The surface that this binder covered, on a mobile element protein from Gammaproteobacteria, comprised one face of a helix and the stretch of loops and short strands that follows it. The binder was a three-helix minibinder of 84 residues. All structures and outcomes here were computed rather than measured, so real binding may differ.

Target: MVSLRYREKFRRALYCLAVGEGDVRDRLRGAYNQIRLLRDDEVPQGIRLEWLSILEELTRHGALIQSGVILKDALNHTLSRMRNKTARKIAERIYRIAIDLQ

Starting binder: SRFERRLESIRVARSELSRAVEAGQPPGLIVEAAREELARLHRLAIIVRVAEERGKLSRRETADLLRRIRGLRNFFERQVREHQ

Backbone model:
Amino acid sequence: MVSLRYREKFRRALYCLAVGEGDVRDRLRGAYNQIRLLRDDEVPQGIRLEWLSILEELTRHGALIQSGVILKDALNHTLSRMRNKTARKIAERIYRIAIDLQ
Amino acid sequence: SRFERRLESIRVARSELSRAVEAGQPPGLIVEAAREELARLHRLAIIVRVAEERGKLSRRETADLLRRIRGLRNFFERQVREHQ
């Protein structure tokens, strides 16, 4: 079997979303940590823009820095301000990519 | 617009990271934060170029966004160089 790293990372992300502990935001954290490890050139052209858009949305608020203190990284800052409805939509986008790769 | 909100967020991150440097935050944390913003800028630049290809941004709008992204990238790249 040819090992395709992008399929593995998306498969692991899907597992986090399906059986991970916590609410959808907690599960998105696990999924993000899997798919963010891919380099751009590893991701097939057909899903690359959607993958980048998902990563961008999950980090849209940037790190939380207050009074010269770095309090949260971009993912945790963004998730802390994210509504469950929005998080579910992003989870569905990751799920769709993962399913399409199978 | 989505692009304007993202650039404003990154501009704020630039100001806050400058304050973290002035406050003497550990160099490793400065580099990590700067690299995170560089990753956000990289992704945004690609999304902007694709938006132009799809006719959602004019050439003028795209050039303006990419110039602003480049300016922000230069700042964060300097932070990585100076603290690594």
């Amino acid at each position: 079997m040819v090992s395709l790293r992008y399929r593995e990372k998306f498969r692991r992300a899907l597992y986090c979303l399906a059986v991970g502990e916590g609410d959808v935001r907690d599960r998105l954290r696990g999924a993000y940590n899997q798919i963010r490890l891919l380099r751009d050139d590893e991701v097939p052209q057909g899903i690359r823009l959607e993958w980048l858009s998902i990563l961008e949305e999950l980090t849209r608020h940037g790190a939380l820095i207050q009074s010269g203190v770095i309090l949260k990284d971009a993912l945790n800052h963004t998730l802390s301000r994210m509504r469950n409805k929005t998080a579910r939509k992003i989870a569905e986008r990751i799920y769709r990519i993962a399913i399409d790769l199978q | 617009s989505r692009f304007e909100r993202r650039l404003e967020s990154i501009r704020v991150a630039r100001s806050e990271l400058s304050r973290a440097v002035e406050a003497g935050q550990p160099p490793g944390l400065i580099v990590e934060a700067a690299r995170e913003e560089l990753a956000r800028l990289h992704r945004l630049a690609i999304i902007v170029r694709v938006a132009e290809e799809r006719g959602k941004l004019s050439r003028r709008e795209t050039a303006d966004l990419l110039r602003r992204i480049r300016g922000l990238r230069n700042f964060f790249e300097r932070q990585v160089r100076e603290h690594q």

At the outset, the binder's second helix lay against the target's Leu49, Leu52, Leu55 and Glu56 and reached along to its Asp73 and Ala74. The binder's first helix and the loop after it met the target's Ile65 and Gly68. Each variant was built on the running best and compared with it.

The first swap, Glu52Arg, reversed a charge in the binder's second helix, where the glutamate had no persistent contact with the target. Predicted affinity was essentially unchanged, and the starting design stayed. The arginine found no partner either, and a new hydrogen bond from binder Ser9 to the backbone of target His61 brought no evident benefit.

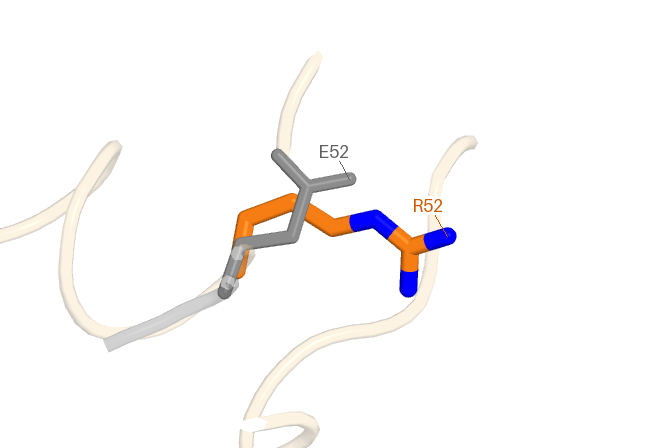
Glu52Arg has no target residue near enough to draw; close-ups show the old side chain in gray, the new one in orange and target residues in blue. Dashes in these pictures mark polar contacts in a single prediction; the discussion ignores those that don't recur across predictions.

Gly71Val added a branched side chain to the binder's third helix, at a glycine that did not engage the target. The variant ranked about level and was not kept. Valine also stayed clear of the interface, which probably explains the indifference.

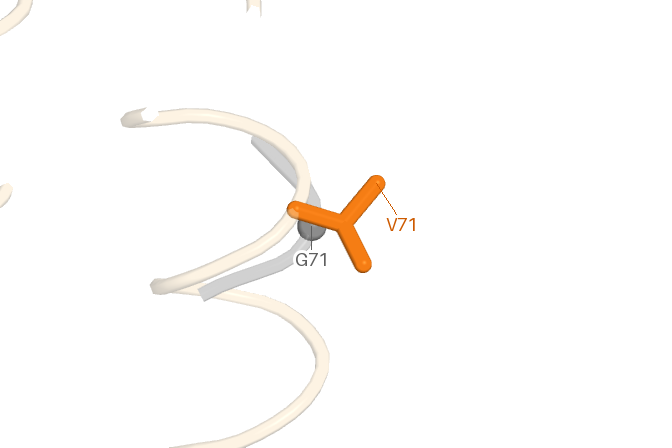
Gly71Val, with no target residue close enough to show.

In the same helix, Thr62Ala shortened a threonine that had no regular contact with the target. This variant was superior by the score and became the running best. The alanine made no contact either, so the interface offered no explanation. Alanine suits helices better than threonine does, and it may have steadied the binder's own fold.

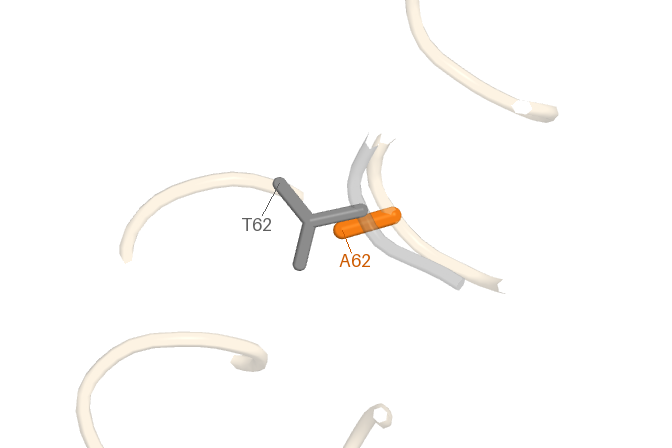
Thr62Ala, with no target residue within drawing range.

Glu32Ala removed an acid from the binder's second helix that had no lasting partner on the target. The swap was predicted to diminish binding and was dropped. Alanine touched nothing on the target, while binder Ser9 gained a hydrogen bond to the backbone of target Arg60 and binder Leu17 met target Ile65. These contacts did not account for the loss.

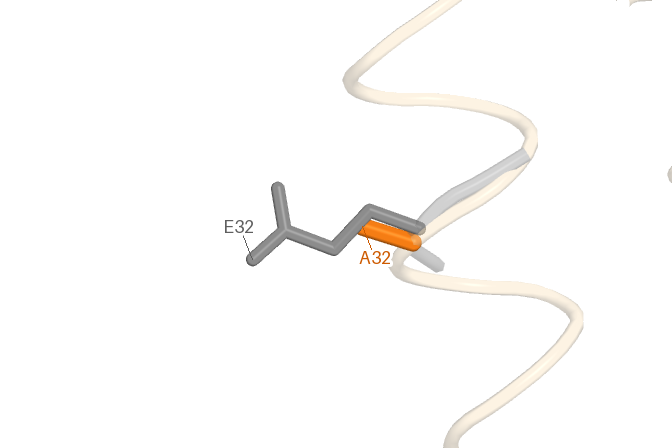
Glu32Ala, shown without target residues because none is near enough.

Further along that helix, Ile47Phe replaced an isoleucine that rested against target Glu56. Predicted affinity increased greatly, and the phenylalanine was carried forward. Its ring lay on target Leu52 and Ser53, probably covering this partly nonpolar helix face better than isoleucine could. At the other end of the interface, binder Ala20, Ala23 and Gln25 gained contacts with target Ile70, Gly68 and Val69, respectively. Binder Arg2 lost a salt bridge to target Glu56, and binder Arg6 lost its packing on target Glu56 and Arg60, so the whole binder seemed to have settled differently.

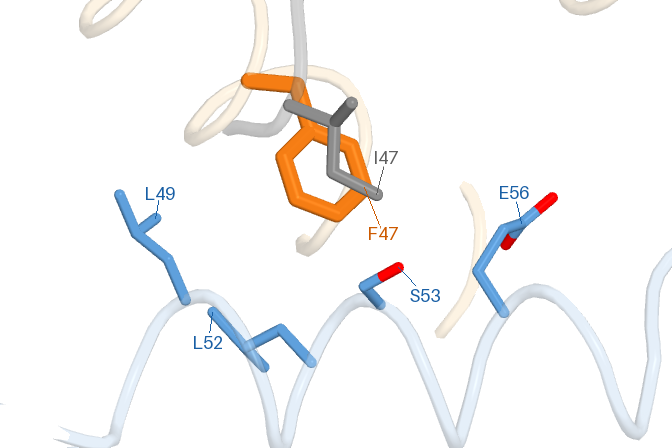
Ile47Phe beside target Leu49, Leu52, Ser53 and Glu56.

Glu36Ile changed a second-helix glutamate that leaned on target Ala74 and hydrogen-bonded to its backbone, despite lying near the like charge of target Asp73. The variant ranked far worse and was discarded. Isoleucine still touched Ala74 but could not make the hydrogen bond, and binder Ala20 and Gln25 lost contacts with the target's Val69–Ile70 strand. The backbone bond was apparently worth more than relief from charge repulsion.

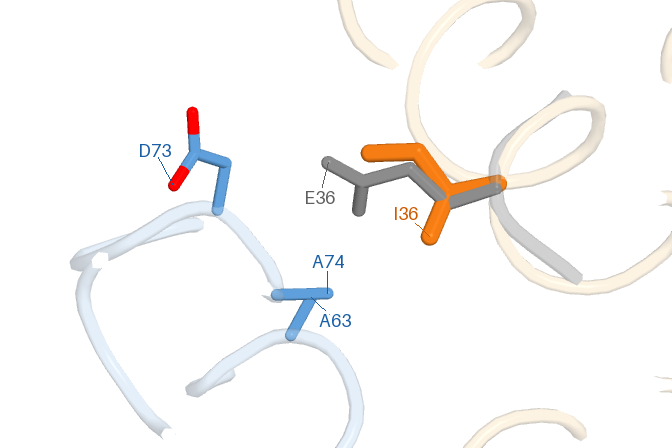
Glu36Ile with target Ala63, Asp73 and Ala74.

In the loop between the binder's first two helices, Gln25Met altered a glutamine that lay across target Gly68, Val69 and Ile70 and hydrogen-bonded to the Ile70 backbone. Predicted affinity decreased sharply, so glutamine stayed. Methionine still covered Val69 and Ile70, but the hydrogen bond was gone, as were the contacts of binder Ala20 with target Ile70 and binder Ala23 with target Gly68. Methionine is similar in size but lacks the amide, which suggested that the polar group held this loop in register.

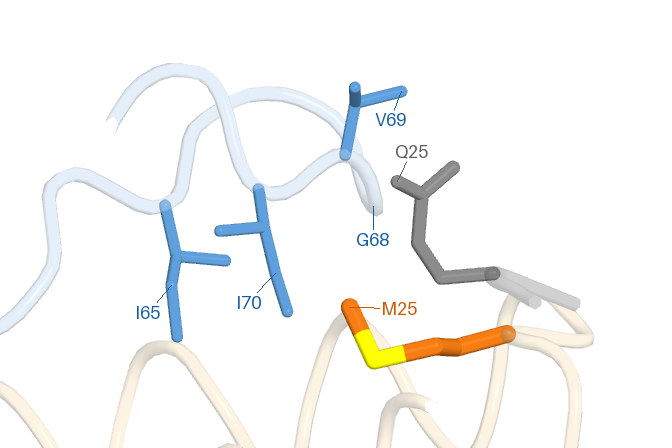
Gln25Met against target Ile65, Gly68, Val69 and Ile70.

Gln25Gly+Ile30Val+Arg40Asn removed that same glutamine side chain and changed two second-helix residues. Binder Ile30 had only grazed target Ile70, while binder Arg40 had rested on target Arg60 and hydrogen-bonded to its backbone. The combination was far inferior by the score and was set aside. Glycine made no stable contact, valine still grazed Ile70, and asparagine bonded to target Thr59 instead. Binder Ala20 and Ala23 again lost their hold on Ile70 and Gly68. Losing the glutamine was a plausible cause, but the three swaps could not be separated.

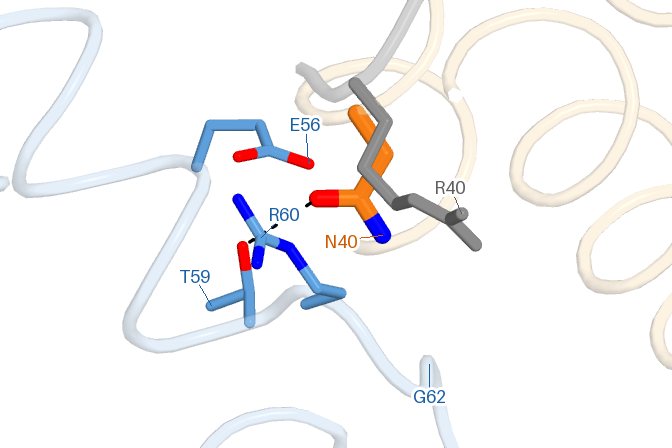
Arg40Asn among target Glu56, Thr59, Arg60 and Gly62.

Glu37Ala trimmed a second-helix glutamate that just brushed target Gly62 and Ala63. It made no appreciable difference to predicted binding, and the running best stood. Alanine lost even that light contact, which had presumably contributed little.

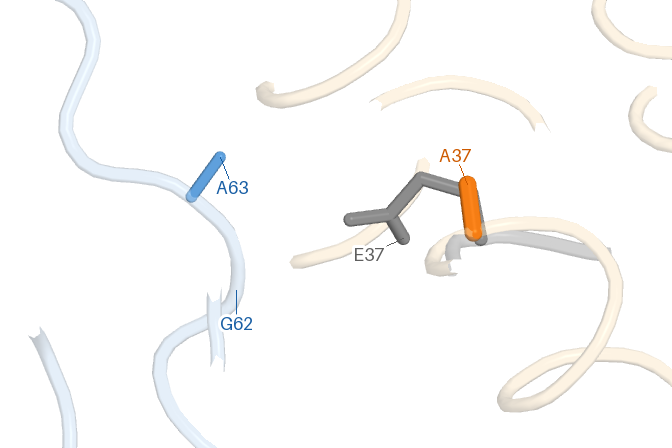
Glu37Ala near target Gly62 and Ala63.

Gln25Ile put a branched hydrocarbon in place of the binder glutamine that spanned target Gly68 to Ile70 and bonded to the backbone there. This was predicted to diminish binding severely and was not adopted. Isoleucine retained only the packing on Ile70, and binder Ala20 and Ala23 lost the same contacts as before. Binder Arg2 and Arg6 regained theirs on target Glu56, without compensating. As with methionine, nonpolar contact seemed no substitute for the hydrogen bond.

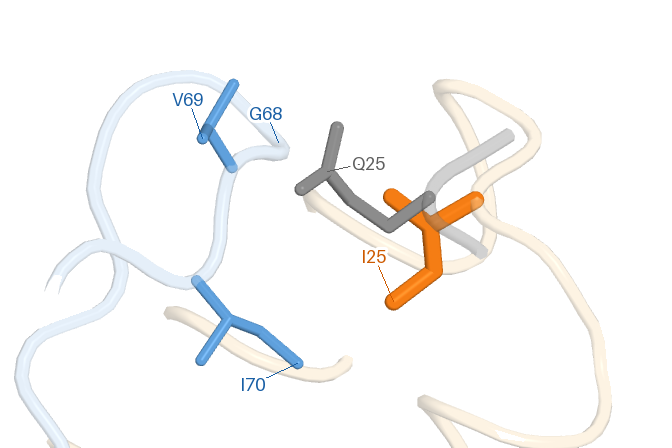
Gln25Ile alongside target Gly68, Val69 and Ile70.

Ser9Trp+Ala23Leu+His42Tyr enlarged three binder residues. In the first helix, Ser9 had skimmed target Arg60 and Ala23 had sat against target Gly68; in the second, His42 had hydrogen-bonded to target Asp40. The variant ranked worse and went no further. Tryptophan lay on target His61, leucine stayed on Gly68, and tyrosine both bonded to and packed against Asp40. Binder Gln25, however, lost its packing on target Ile70. The added bulk may have disturbed that loop, though no single swap could be blamed.

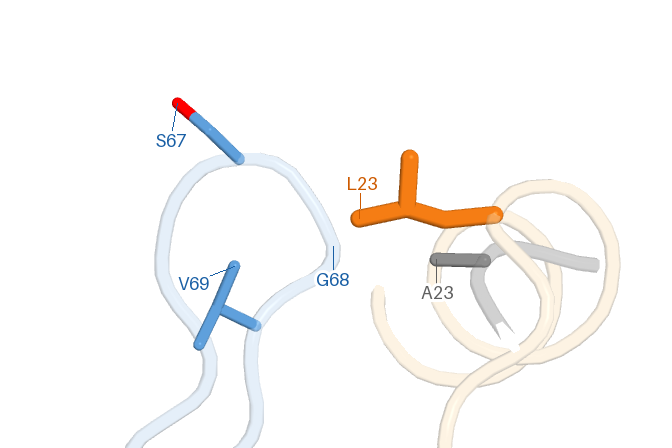
Ala23Leu next to target Ser67, Gly68 and Val69.

Ile46Gln introduced a polar side chain where the binder's second helix touched target Leu52. The two designs were about equal by the score, and isoleucine was retained. Glutamine kept the Leu52 contact, and binder Phe47 gained one with target Leu49. Position 46 thus appeared not to need a strictly hydrophobic residue.

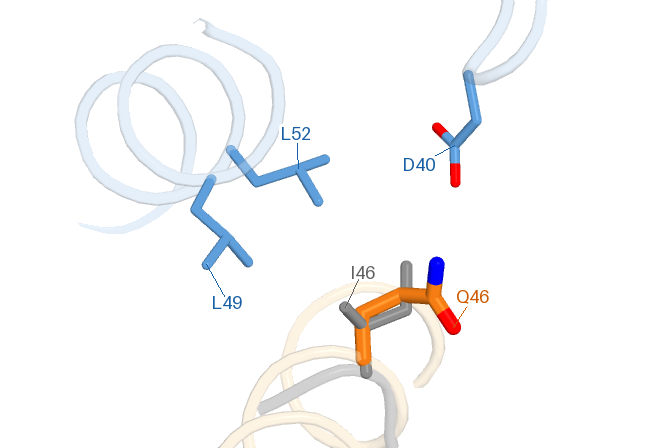
Ile46Gln with target Asp40, Leu49 and Leu52.

Glu16Met replaced a first-helix glutamate that lay against target Ile65. Predicted affinity hardly moved, and the swap was not taken up. Methionine covered the same residue, while binder Ala20 lost touch with target Gly68. The glutamate's methylene groups may already have supplied what packing Ile65 could use.

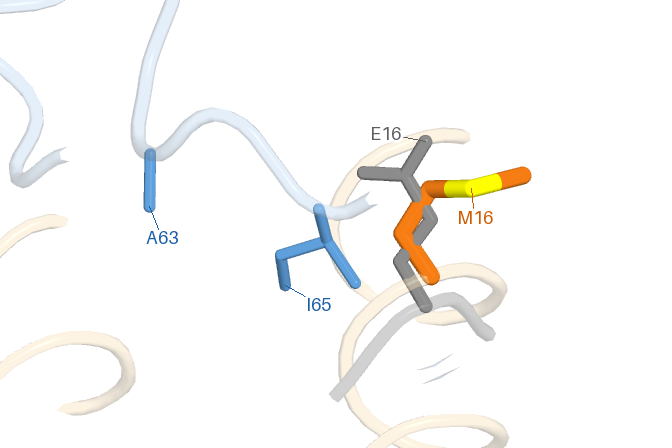
Glu16Met beside target Ala63 and Ile65.

Glu36Trp placed a large aromatic at the binder glutamate that touched target Ala74 and bonded to its backbone. Predicted affinity decreased steeply, leaving the running best in place. Tryptophan spread over target Tyr32, Thr59, Asp73, Ala74 and Leu75, but it lacked the backbone hydrogen bond, and binder Gln25 lost its packing on target Ile70. Both replacements tried here gave up that bond, and even much broader coverage apparently could not repay it.

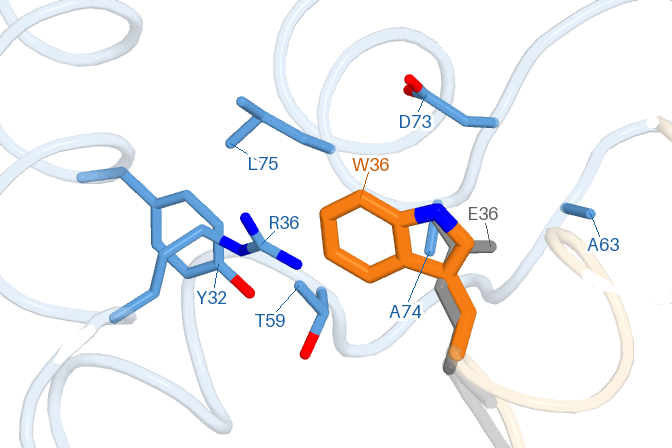
Glu36Trp amid target Tyr32, Thr59, Asp73, Ala74 and Leu75.

Glu32Arg+Arg43Tyr+Ile46Val changed three residues along the binder's second helix. Binder Glu32 by then sat near the like charge of target Asp73, and binder Ile46 touched target Leu52. Binder Arg43 lay over target Leu52, Leu55 and Glu56, with a salt bridge to Glu56 and a hydrogen bond to target Thr59. Together the swaps were predicted to boost binding, and all three entered the running best.

The new Arg32 packed against Asp73 and formed a salt bridge with it. Tyrosine kept the packing of Arg43 without its polar links, and valine stayed on Leu52. Binder Arg40 also gained contact with target Gly62, and binder Phe47 with target Leu49. Turning repulsion into attraction may have helped, as may laying a ring over the leucines, but no swap was tested alone.

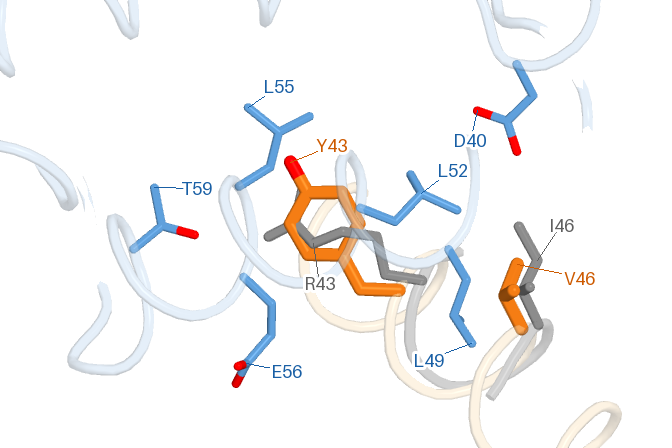
Arg43Tyr and Ile46Val facing target Leu49, Leu52, Leu55, Glu56 and Thr59.

Gln25Arg offered a longer, charged hydrogen-bond donor in place of the binder glutamine that packed along target Gly68 to Ile70 and bonded to its backbone. It ranked far worse and was rejected. Arginine only brushed Gly68 and Val69 and made no bond to Ile70. Binder Ala20 and Ala23 lost their Ile70 and Gly68 contacts, and binder Arg32 its packing on target Asp73, although binder Glu16 found the backbone of target Ser67 and Gly68. Polarity alone seemed insufficient; the glutamine's length and amide geometry probably mattered.

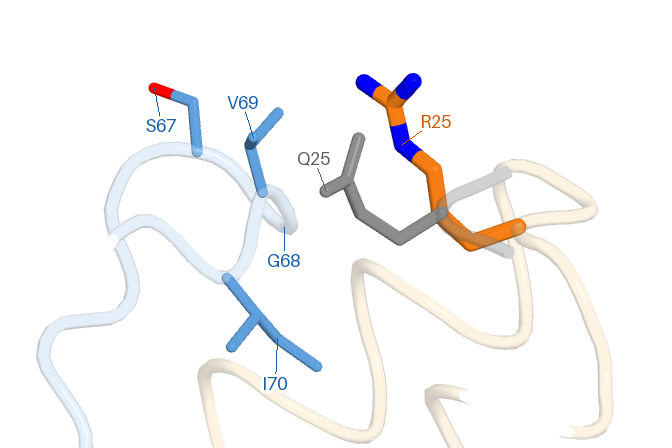
Gln25Arg by target Ser67, Gly68, Val69 and Ile70.

The best design overall carried Glu32Arg+Arg43Tyr+Ile46Val+Ile47Phe+Thr62Ala. It ranked far better than the start, and its interface was predicted with confidence.

Final binder: SRFERRLESIRVARSELSRAVEAGQPPGLIVRAAREELARLHYLAVFVRVAEERGKLSRREAADLLRRIRGLRNFFERQVREHQ

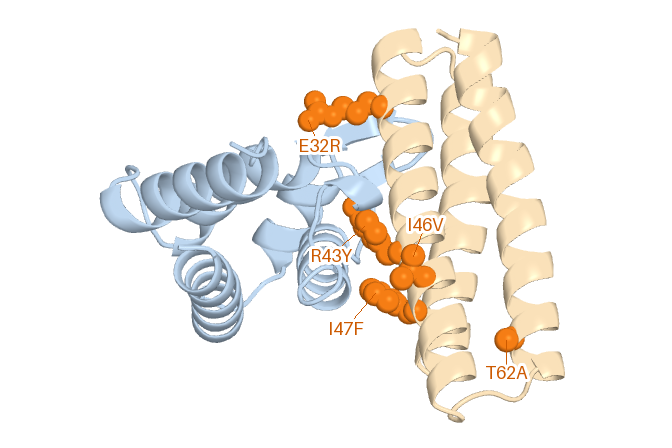
The final complex, with the target in pale blue, the binder in pale orange and side chains that differ from the start as orange spheres.

For this target, the predictions favored nonpolar cover on the helix and precise backbone hydrogen bonds along the stretch beyond it. On the target's Leu49–Glu56 face, the clearest gain came from phenylalanine at binder position 47, accompanied in the best design by Tyr43, Val46 and Val50. Beyond the helix, they favored binder Gln25 bonded to the backbone of target Ile70, with small Ala20 and Ala23 nearby, and binder Glu36 bonded to the backbone of target Ala74. Binder Arg32 opposite target Asp73 was favored only as part of a combination, and alanine at binder position 62 helped from outside the interface. Binder positions 16, 37, 46, 52 and 71 tolerated the single swaps tried. What the predictions argued against most strongly was giving up Gln25 or Glu36, even for a side chain that offered more hydrophobic surface.